# Substitution trials on a nanobody against a STAS/SEC14 domain-containing protein

Target, a STAS/SEC14 domain-containing protein from Bacteroidota: MKTVFEEDYLICHFDEESKVLHHIWKDKAKGDNFRKGLLKVYDTYIALKKDHPGLHWLADTRKLSVLPLADQQWLDDTWNELLFVQAGVKTHAVIIGDDAFAKYAMEKFKNTMNKRYASQQIKLETFVDEREAYDWFKKLNREG

Starting nanobody, numbered sequentially along the chain: EVQLVESGGGLVQAGGSLRLSCVASGITDSDNVMAWYRQPPGNERDWVATIVGSRTYYADSVKGRFTVSRDNAKNTLYLQMNSLEPEDTATYYCWDALRSIWGQGTLVTVSS

Structure prediction before any mutation:
């Protein structure tokens, strides 16, 4: 696992063995830093995907605070197009906090993405444990 | 407030070239993601090209024919379109990902 960049609000690792781009939100992520951080992970993903077909996307949101409505709308209107259509992410995992609000929000996200991007054949899963996420990617690597 | 204004569209024969410009009124962040989209008549917007820093990415349908570039000093995004085909006929839109804003569009018509 190699750190590919680090900011005060976000760290991003590349695990070449597991084929995972793994970003971890810190508690200072808000405002322009949230969107800029995601756009930097997007750029990193596309650059790595050229040499690593089947690259997986892993987001650790456990320290990410509740986003303002404008940022939630930006995720729906802008980010998901960049992620699933332009970058072509096929396998996406999110590590969430172990609380009812985080679980409900992420189930809604999964249902919306499954409907909206059905033609892209994406696999989107949530976990409360980093190890479970990597076990899932290990399984996908054996199957693909 | 950032606004995007496209220009350079027009009528061109198949095989021809056009250069589109998108002027941003405001500060353009060099690590921002900007893109060109197009909307053919009666169809939905399709992604054309994206620029992030010095990196560029293209839809398969335009790869090798179109080039996206940026002049940060002028806050201007460009799309150089070569070997134009009638299927390239569309309204072309500039897009700023960080701010989630679109320009008003510029029409490109490619005649056979």
């Amino acid at each position: 696992m190699k750190t590919v960049f680090e900011e005060d609000y976000l760290i991003c690792h590349f695990d070449e063995e597991s084929k995972v781009l793994h970003h971890i939100w810190k508690d200072k992520a808000k405002g322009d830093n949230f969107r800029k951080g995601l756009l930097k992970v997007y750029d990193t993903y596309i650059a790595l995907k050229k040499d690593h077909p089947g690259l997986h996307w892993l987001a650790d949101t456990r320290k990410l605070s509740v986003l303002p409505l404008a940022d939630q709308q930006w995720l729906d209107d802008t980010w998901n197009e960049l992620l699933f259509v332009q970058a072509g992410v096929k396998t996406h995992a999110v590590i969430i906090g172990d609380d009812a609000f985080a679980k409900y929000a992420m189930e809604k996200f999964k249902n919306t993405m499954n409907k909206r991007y059905a033609s892209q054949q994406i696999k989107l899963e949530t976990f409360v444990d980093e190890r479970e996420a990597y076990d899932w990617f290990k399984k996908l690597n054996r199957e693909g | 407030e950032v606004q995007l204004v496209e220009s350079g569209g027009g009528l061109v024969q198949a095989g021809g070239s056009l250069r589109l410009s998108c002027v941003a009124s405001g500060i353009t962040d060099s690590d921002n993601v900007m893109a060109w989209y197009r909307q053919p008549p009666g169809n939905e917007r399709d992604w054309v090209a994206t620029i992030v820093g010095s990196r560029t990415y293209y839809a398969d349908s335009v790869k090798g024919r179109f080039t996206v570039s940026r002049d940060n000093a002028k806050n201007t995004l460009y799309l150089q379109m070569n070997s134009l085909e009638p299927e390239d006929t569309a309204t072309y839109y500039c897009w700023d990902a960080l701010r989630s804003i679109w320009g008003q569009g510029t029409l490109v018509t490619v005649s056979s």

All structures and binding outcomes here came from prediction rather than measurement.

## Trial 1: A97L

The binder with A97L was predicted to bind far more weakly than the parent, the starting design. In CDR3, Ala97 had made a backbone hydrogen bond to target Trp74. The variant had no reliable pose, suggesting too little room for leucine.

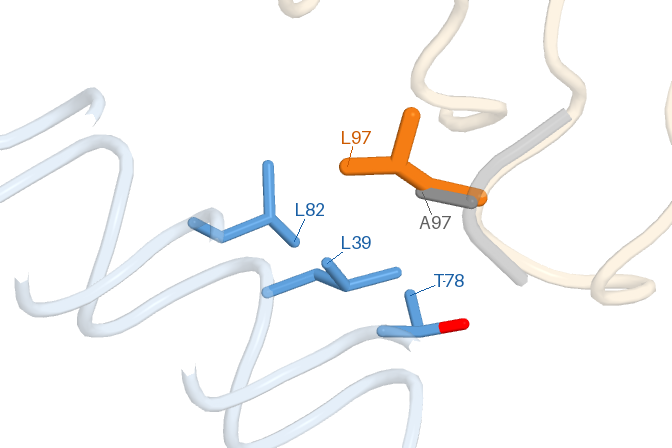
A97L overlaid on the parent's pose near target Leu39, Thr78 and Leu82, with the old side chain gray, the new one orange and target residues blue. The close-ups each come from a single predicted structure, whose polar contacts are dashed; some don't hold up in repeat predictions, and the text doesn't count them.

## Trial 2: T50E

Set against the parent, T50E showed superior predicted binding. In CDR2, Thr50 had hydrogen-bonded to target Gln86, whereas Glu50 bonded to Tyr42, whose hydroxyl suits a carboxylate partner. Framework Tyr37 and Trp47 lost their hydrogen bonds to Gln86, while binder Asp29 gained packing against target Lys36. This variant became the parent.

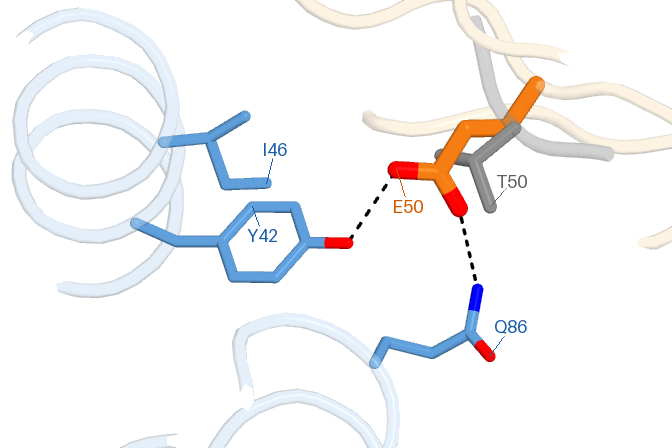
T50E with target Tyr42, Ile46 and Gln86.

## Trial 3: G53R/R55A

The modelled interaction of G53R/R55A lost strength against the parent. In CDR2, Arg55 had formed a salt bridge with target Asp43 and packed against Ala47, but alanine only grazed Asp43. Gly53 had lacked a consistent contact, and Arg53 brought positive charge near target Lys40. Either change could have been costly.

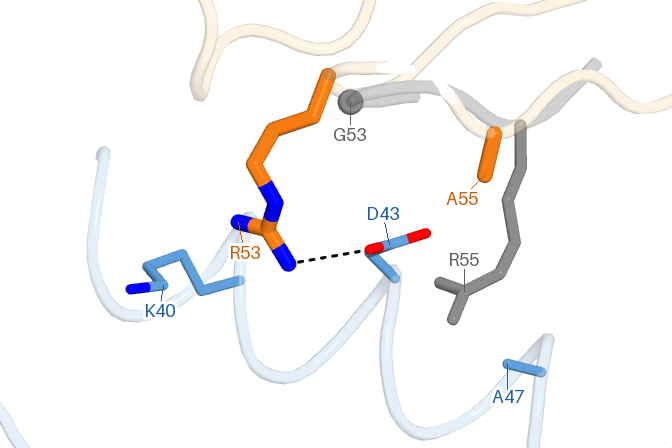
G53R/R55A with target Lys40, Asp43 and Ala47.

## Trial 4: R55A

R55A alone was a predicted setback. Ala55 held no lasting target contact, so losing the Asp43 salt bridge and Ala47 packing was the likely cause. The previous decline therefore did not require Arg53 to explain it.

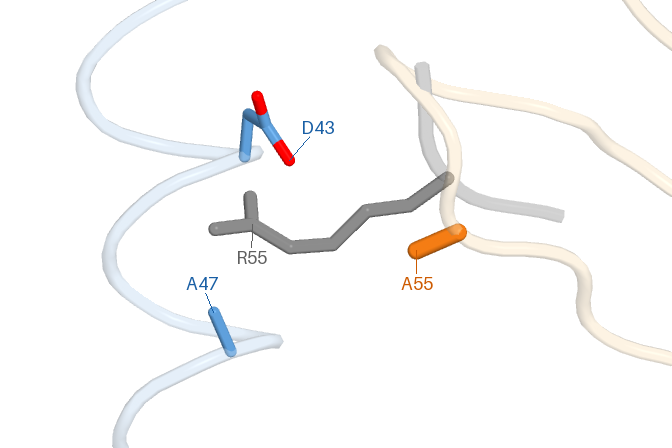
R55A with target Asp43 and Ala47.

## Trial 5: E50W

For E50W, the computed strength of binding shrank sharply. Glu50 had hydrogen-bonded to target Tyr42, and the variant could not be placed with confidence. A bulky indole probably fitted poorly where the smaller, polar threonine and glutamate had both found partners.

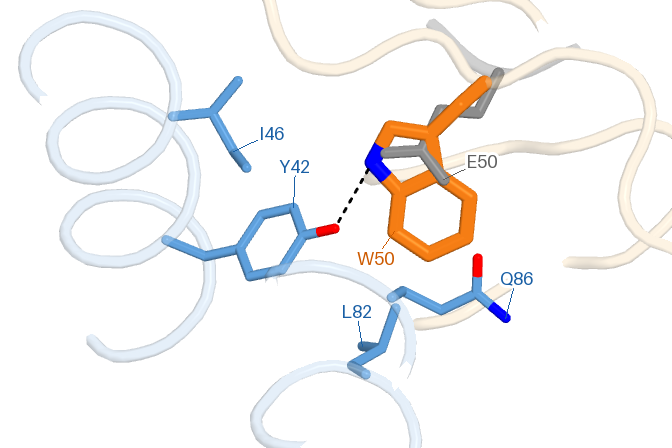
E50W with target Tyr42, Ile46, Leu82 and Gln86.

## Trial 6: L98N

Carrying L98N, the modelled complex appeared much less stable than the parent. In CDR3, Leu98 had packed against target Arg35, Lys36 and Leu39, with backbone hydrogen bonds to Arg35 and Trp74. No dependable pose emerged. Polar asparagine was presumably a poor match for the leucine and the aliphatic stems of the basic residues.

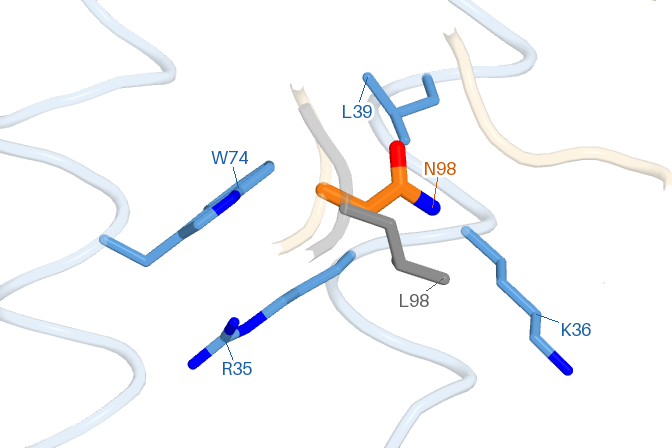
L98N overlaid on the parent's pose near target Arg35, Lys36, Leu39 and Trp74.

## Trial 7: A97W

The binder with A97W was a far weaker candidate than the parent in the predictions. As with leucine, its pose was uncertain. Both results suggested that position 97 must stay small for the backbone to reach target Trp74.

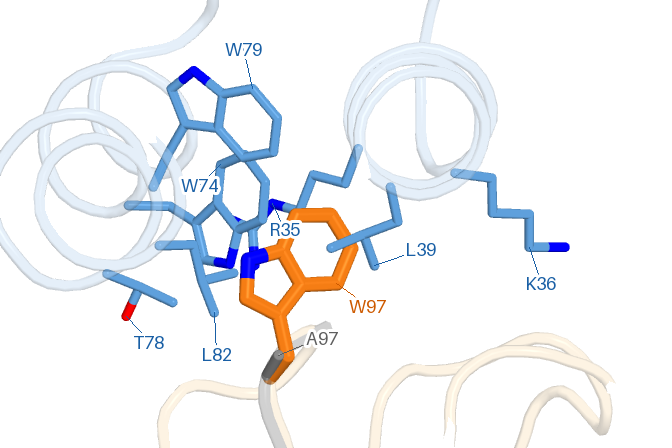
A97W overlaid on the parent's pose near target Leu39, Trp74, Thr78, Trp79 and Leu82.

## Trial 8: R55A/Y57Q

Compared with the parent, R55A/Y57Q had inferior predicted binding. In CDR2, Gln57 preserved the packing of Tyr57 against target Ile46 and added a hydrogen bond to the Gln86 backbone. Ala55 lost the salt bridge and only brushed Asp43 and Ile46. Since R55A alone had also declined, the effect of glutamine remained unclear.

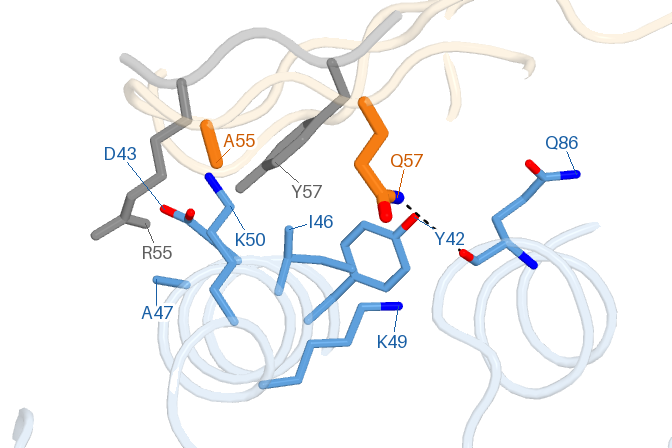
R55A/Y57Q with target Asp43, Ile46, Ala47, Lys49 and Gln86.

## Trial 9: Y57R/S100T

The computed interaction of Y57R/S100T lost much of the parent's strength. Tyr57 had packed against target Ile46, and Ser100 in CDR3 had hydrogen-bonded to Thr78. The variant gave no trustworthy pose. Arginine might have been repelled by target Lys49 and Lys50, but the two substitutions could not be separated.

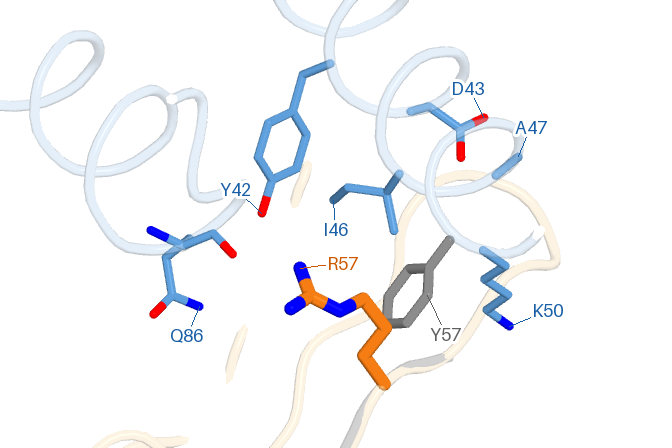
Y57R overlaid on the parent's pose near target Asp43, Ile46, Lys50 and Gln86.

## Trial 10: V52T/R55A

V52T/R55A was a predicted improvement. In CDR2, Val52 had packed against target Tyr42 and Asp43. Threonine, similar in shape but bearing a hydroxyl, packed against Asp43 and hydrogen-bonded to it. Binder Ser54 also gained backbone and side-chain hydrogen bonds to Asp43, while Ala55 made no persistent contact.

Because R55A alone had hurt the same parent, the gain pointed to V52T, with neutral hydrogen-bond donors apparently compensating for the lost salt bridge. Both substitutions were carried forward.

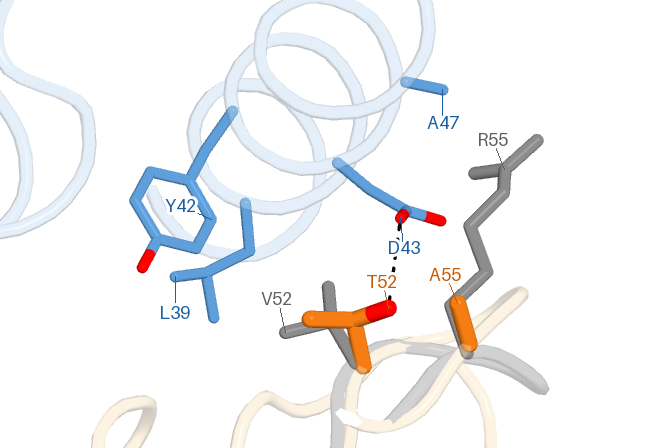
V52T/R55A with target Leu39, Tyr42, Asp43 and Ala47.

## Trial 11: Y57E/L98E

For Y57E/L98E, predicted binding strength fell steeply. Carboxylates replaced two packing side chains, Tyr57 against target Ile46 and Leu98 against Arg35, Lys36 and Leu39, and no convincing pose remained. The result echoed L98N, suggesting that nearby positive charge could not make up for nonpolar packing, although Y57E may have contributed.

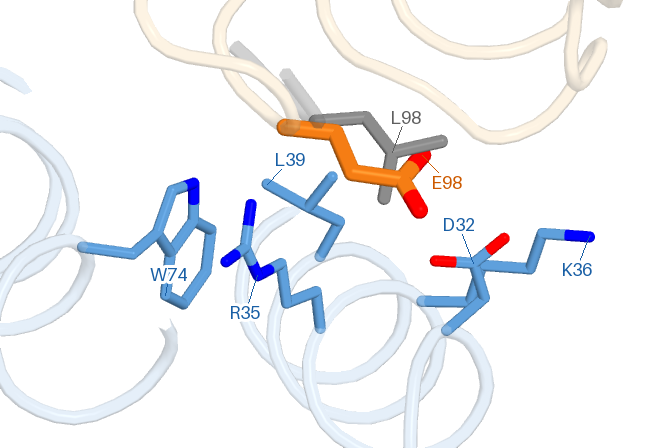
L98E overlaid on the parent's pose near target Asp32, Arg35, Lys36, Leu39 and Trp74.

## Trial 12: Y57D/S100T

Carrying Y57D/S100T, the predicted complex appeared far less stable than the parent. Thr100 kept the hydrogen bond that serine had made to target Thr78, but Asp57 lost the Ile46 packing and gained nothing. This cast suspicion on the short, charged aspartate, though S100T was never tested alone.

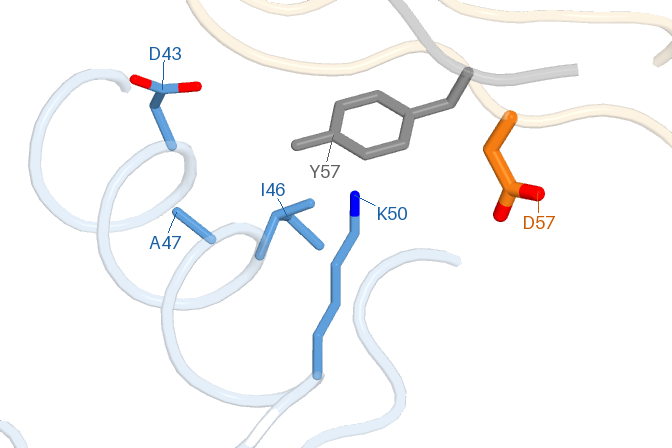
Y57D with target Asp43, Ile46, Ala47 and Lys50.

## Trial 13: V33I

The binder with V33I was predicted to bind more weakly than the parent. In CDR1, Ile33 packed against target Leu39 and Tyr42 just as valine had. The contacts did not explain the decline, though the extra carbon may have crowded the site.

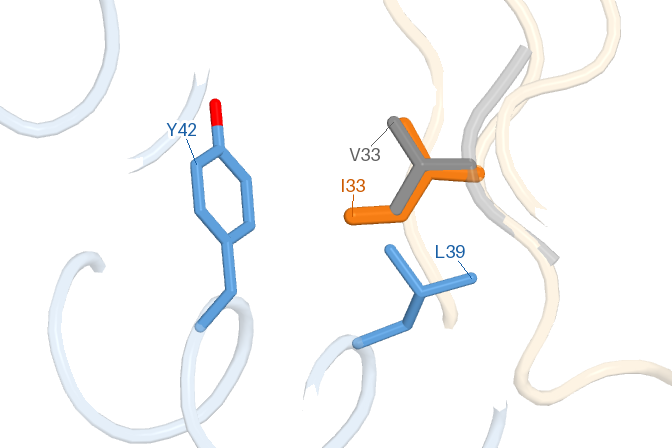
V33I with target Leu39 and Tyr42.

## Trial 14: G53R/Y57Q

Set against the parent, G53R/Y57Q showed superior computed binding. Gln57 retained tyrosine's packing against target Ile46 and added hydrogen bonds to Lys49 and the Gln86 backbone, as suits an amide that can both accept and donate. Arg53, like glycine, only skimmed target Asp43, and binder Thr52 gained packing against Tyr42.

The contacts pointed toward glutamine, but neither substitution was isolated. Both had accompanied declines before Thr52 was present, each paired with R55A. This variant became the parent.

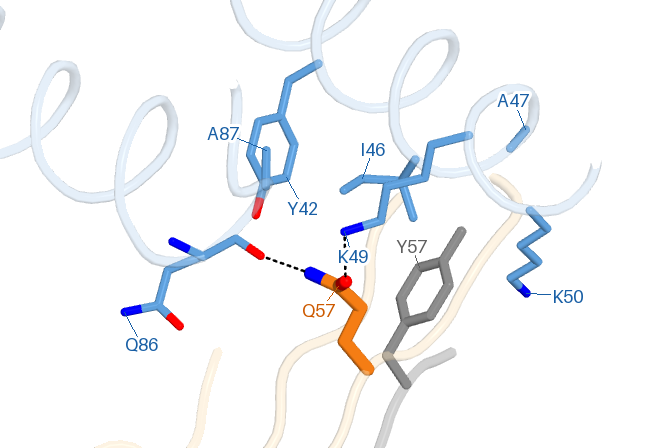
Y57Q with target Tyr42, Ile46, Lys49 and Gln86.

## Trial 15: V33L/S54K

The modelled interaction of V33L/S54K lost strength against the parent. Leu33 still packed against target Tyr42 but exchanged Leu39 for Leu82. Lys54 kept the backbone hydrogen bond to Asp43, but replaced serine's side-chain bond with packing and formed no salt bridge. Binder Tyr37 regained its bond to Gln86. Either substitution could have caused the decline.

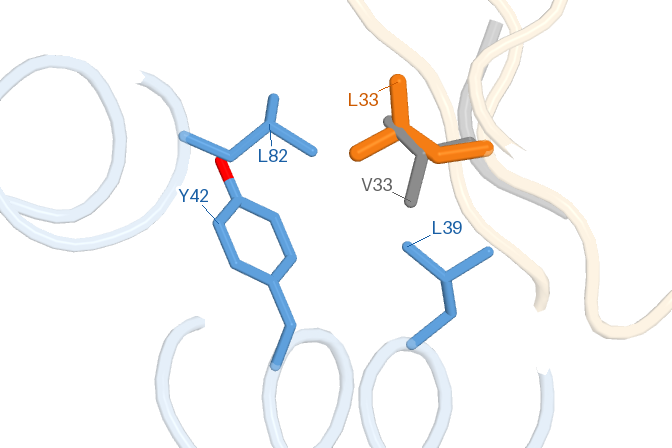
V33L with target Leu39, Tyr42 and Leu82.

## Trial 16: W95Y

W95Y was predicted to be a neutral change. In CDR3, Trp95 had packed against target Thr78 and Leu82. Tyrosine lost Leu82 but kept the Thr78 packing and added a hydrogen bond there, while binder Tyr37 bonded to Gln86. These gains and losses seemed to balance, and the parent was retained.

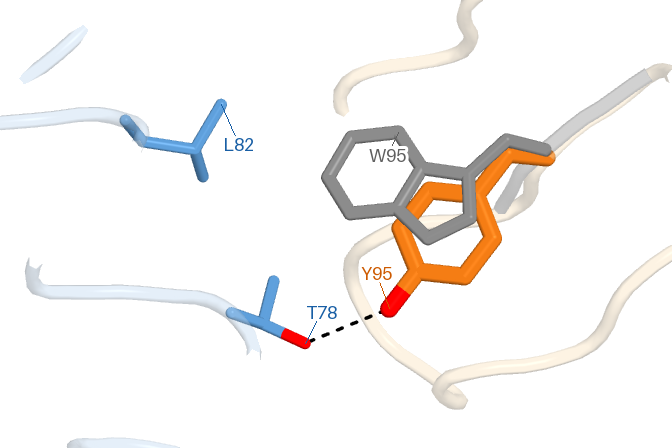
W95Y with target Thr78 and Leu82.

## Final design

The best design came from trial 14 and carried T50E/V52T/G53R/R55A/Y57Q. It was predicted to bind far better than the starting nanobody, with a confidently modelled interface.

Final sequence: EVQLVESGGGLVQAGGSLRLSCVASGITDSDNVMAWYRQPPGNERDWVAEITRSATQYADSVKGRFTVSRDNAKNTLYLQMNSLEPEDTATYYCWDALRSIWGQGTLVTVSS

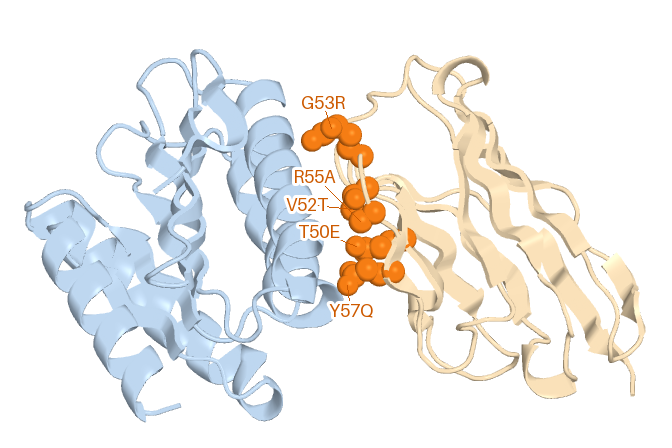
The whole final complex, with the target pale blue, the binder pale orange and side chains that differ from the start shown as orange spheres.

## What the predictions favor against this target

On this helical surface, the predictions favored close nonpolar packing from CDR3 and CDR1. Binder Leu98 covered target Arg35, Lys36 and Leu39, small Ala97 bonded through its backbone to Trp74, and Val33 fitted against Leu39 and Tyr42. Position 95 accepted tryptophan or tyrosine against Thr78, which also received a hydrogen bond from Ser100. Binder Asp29 formed a salt bridge with target Lys36, while Asp31 and Trp47 packed against Lys40 and Gln86, respectively.

In CDR2, the predictions favored well-placed polar groups: Glu50 for target Tyr42, the hydroxyls of Thr52 and Ser54 for Asp43, and Gln57 to pack against Ile46 while bonding to Lys49 and the Gln86 backbone.

They disfavored larger side chains at binder positions 33 and 97, tryptophan at 50, polar replacements for Leu98, and removing Arg55 without giving target Asp43 other partners. Charged residues at 57 and lysine at 54 also looked unfavorable, though these were tested only alongside other substitutions.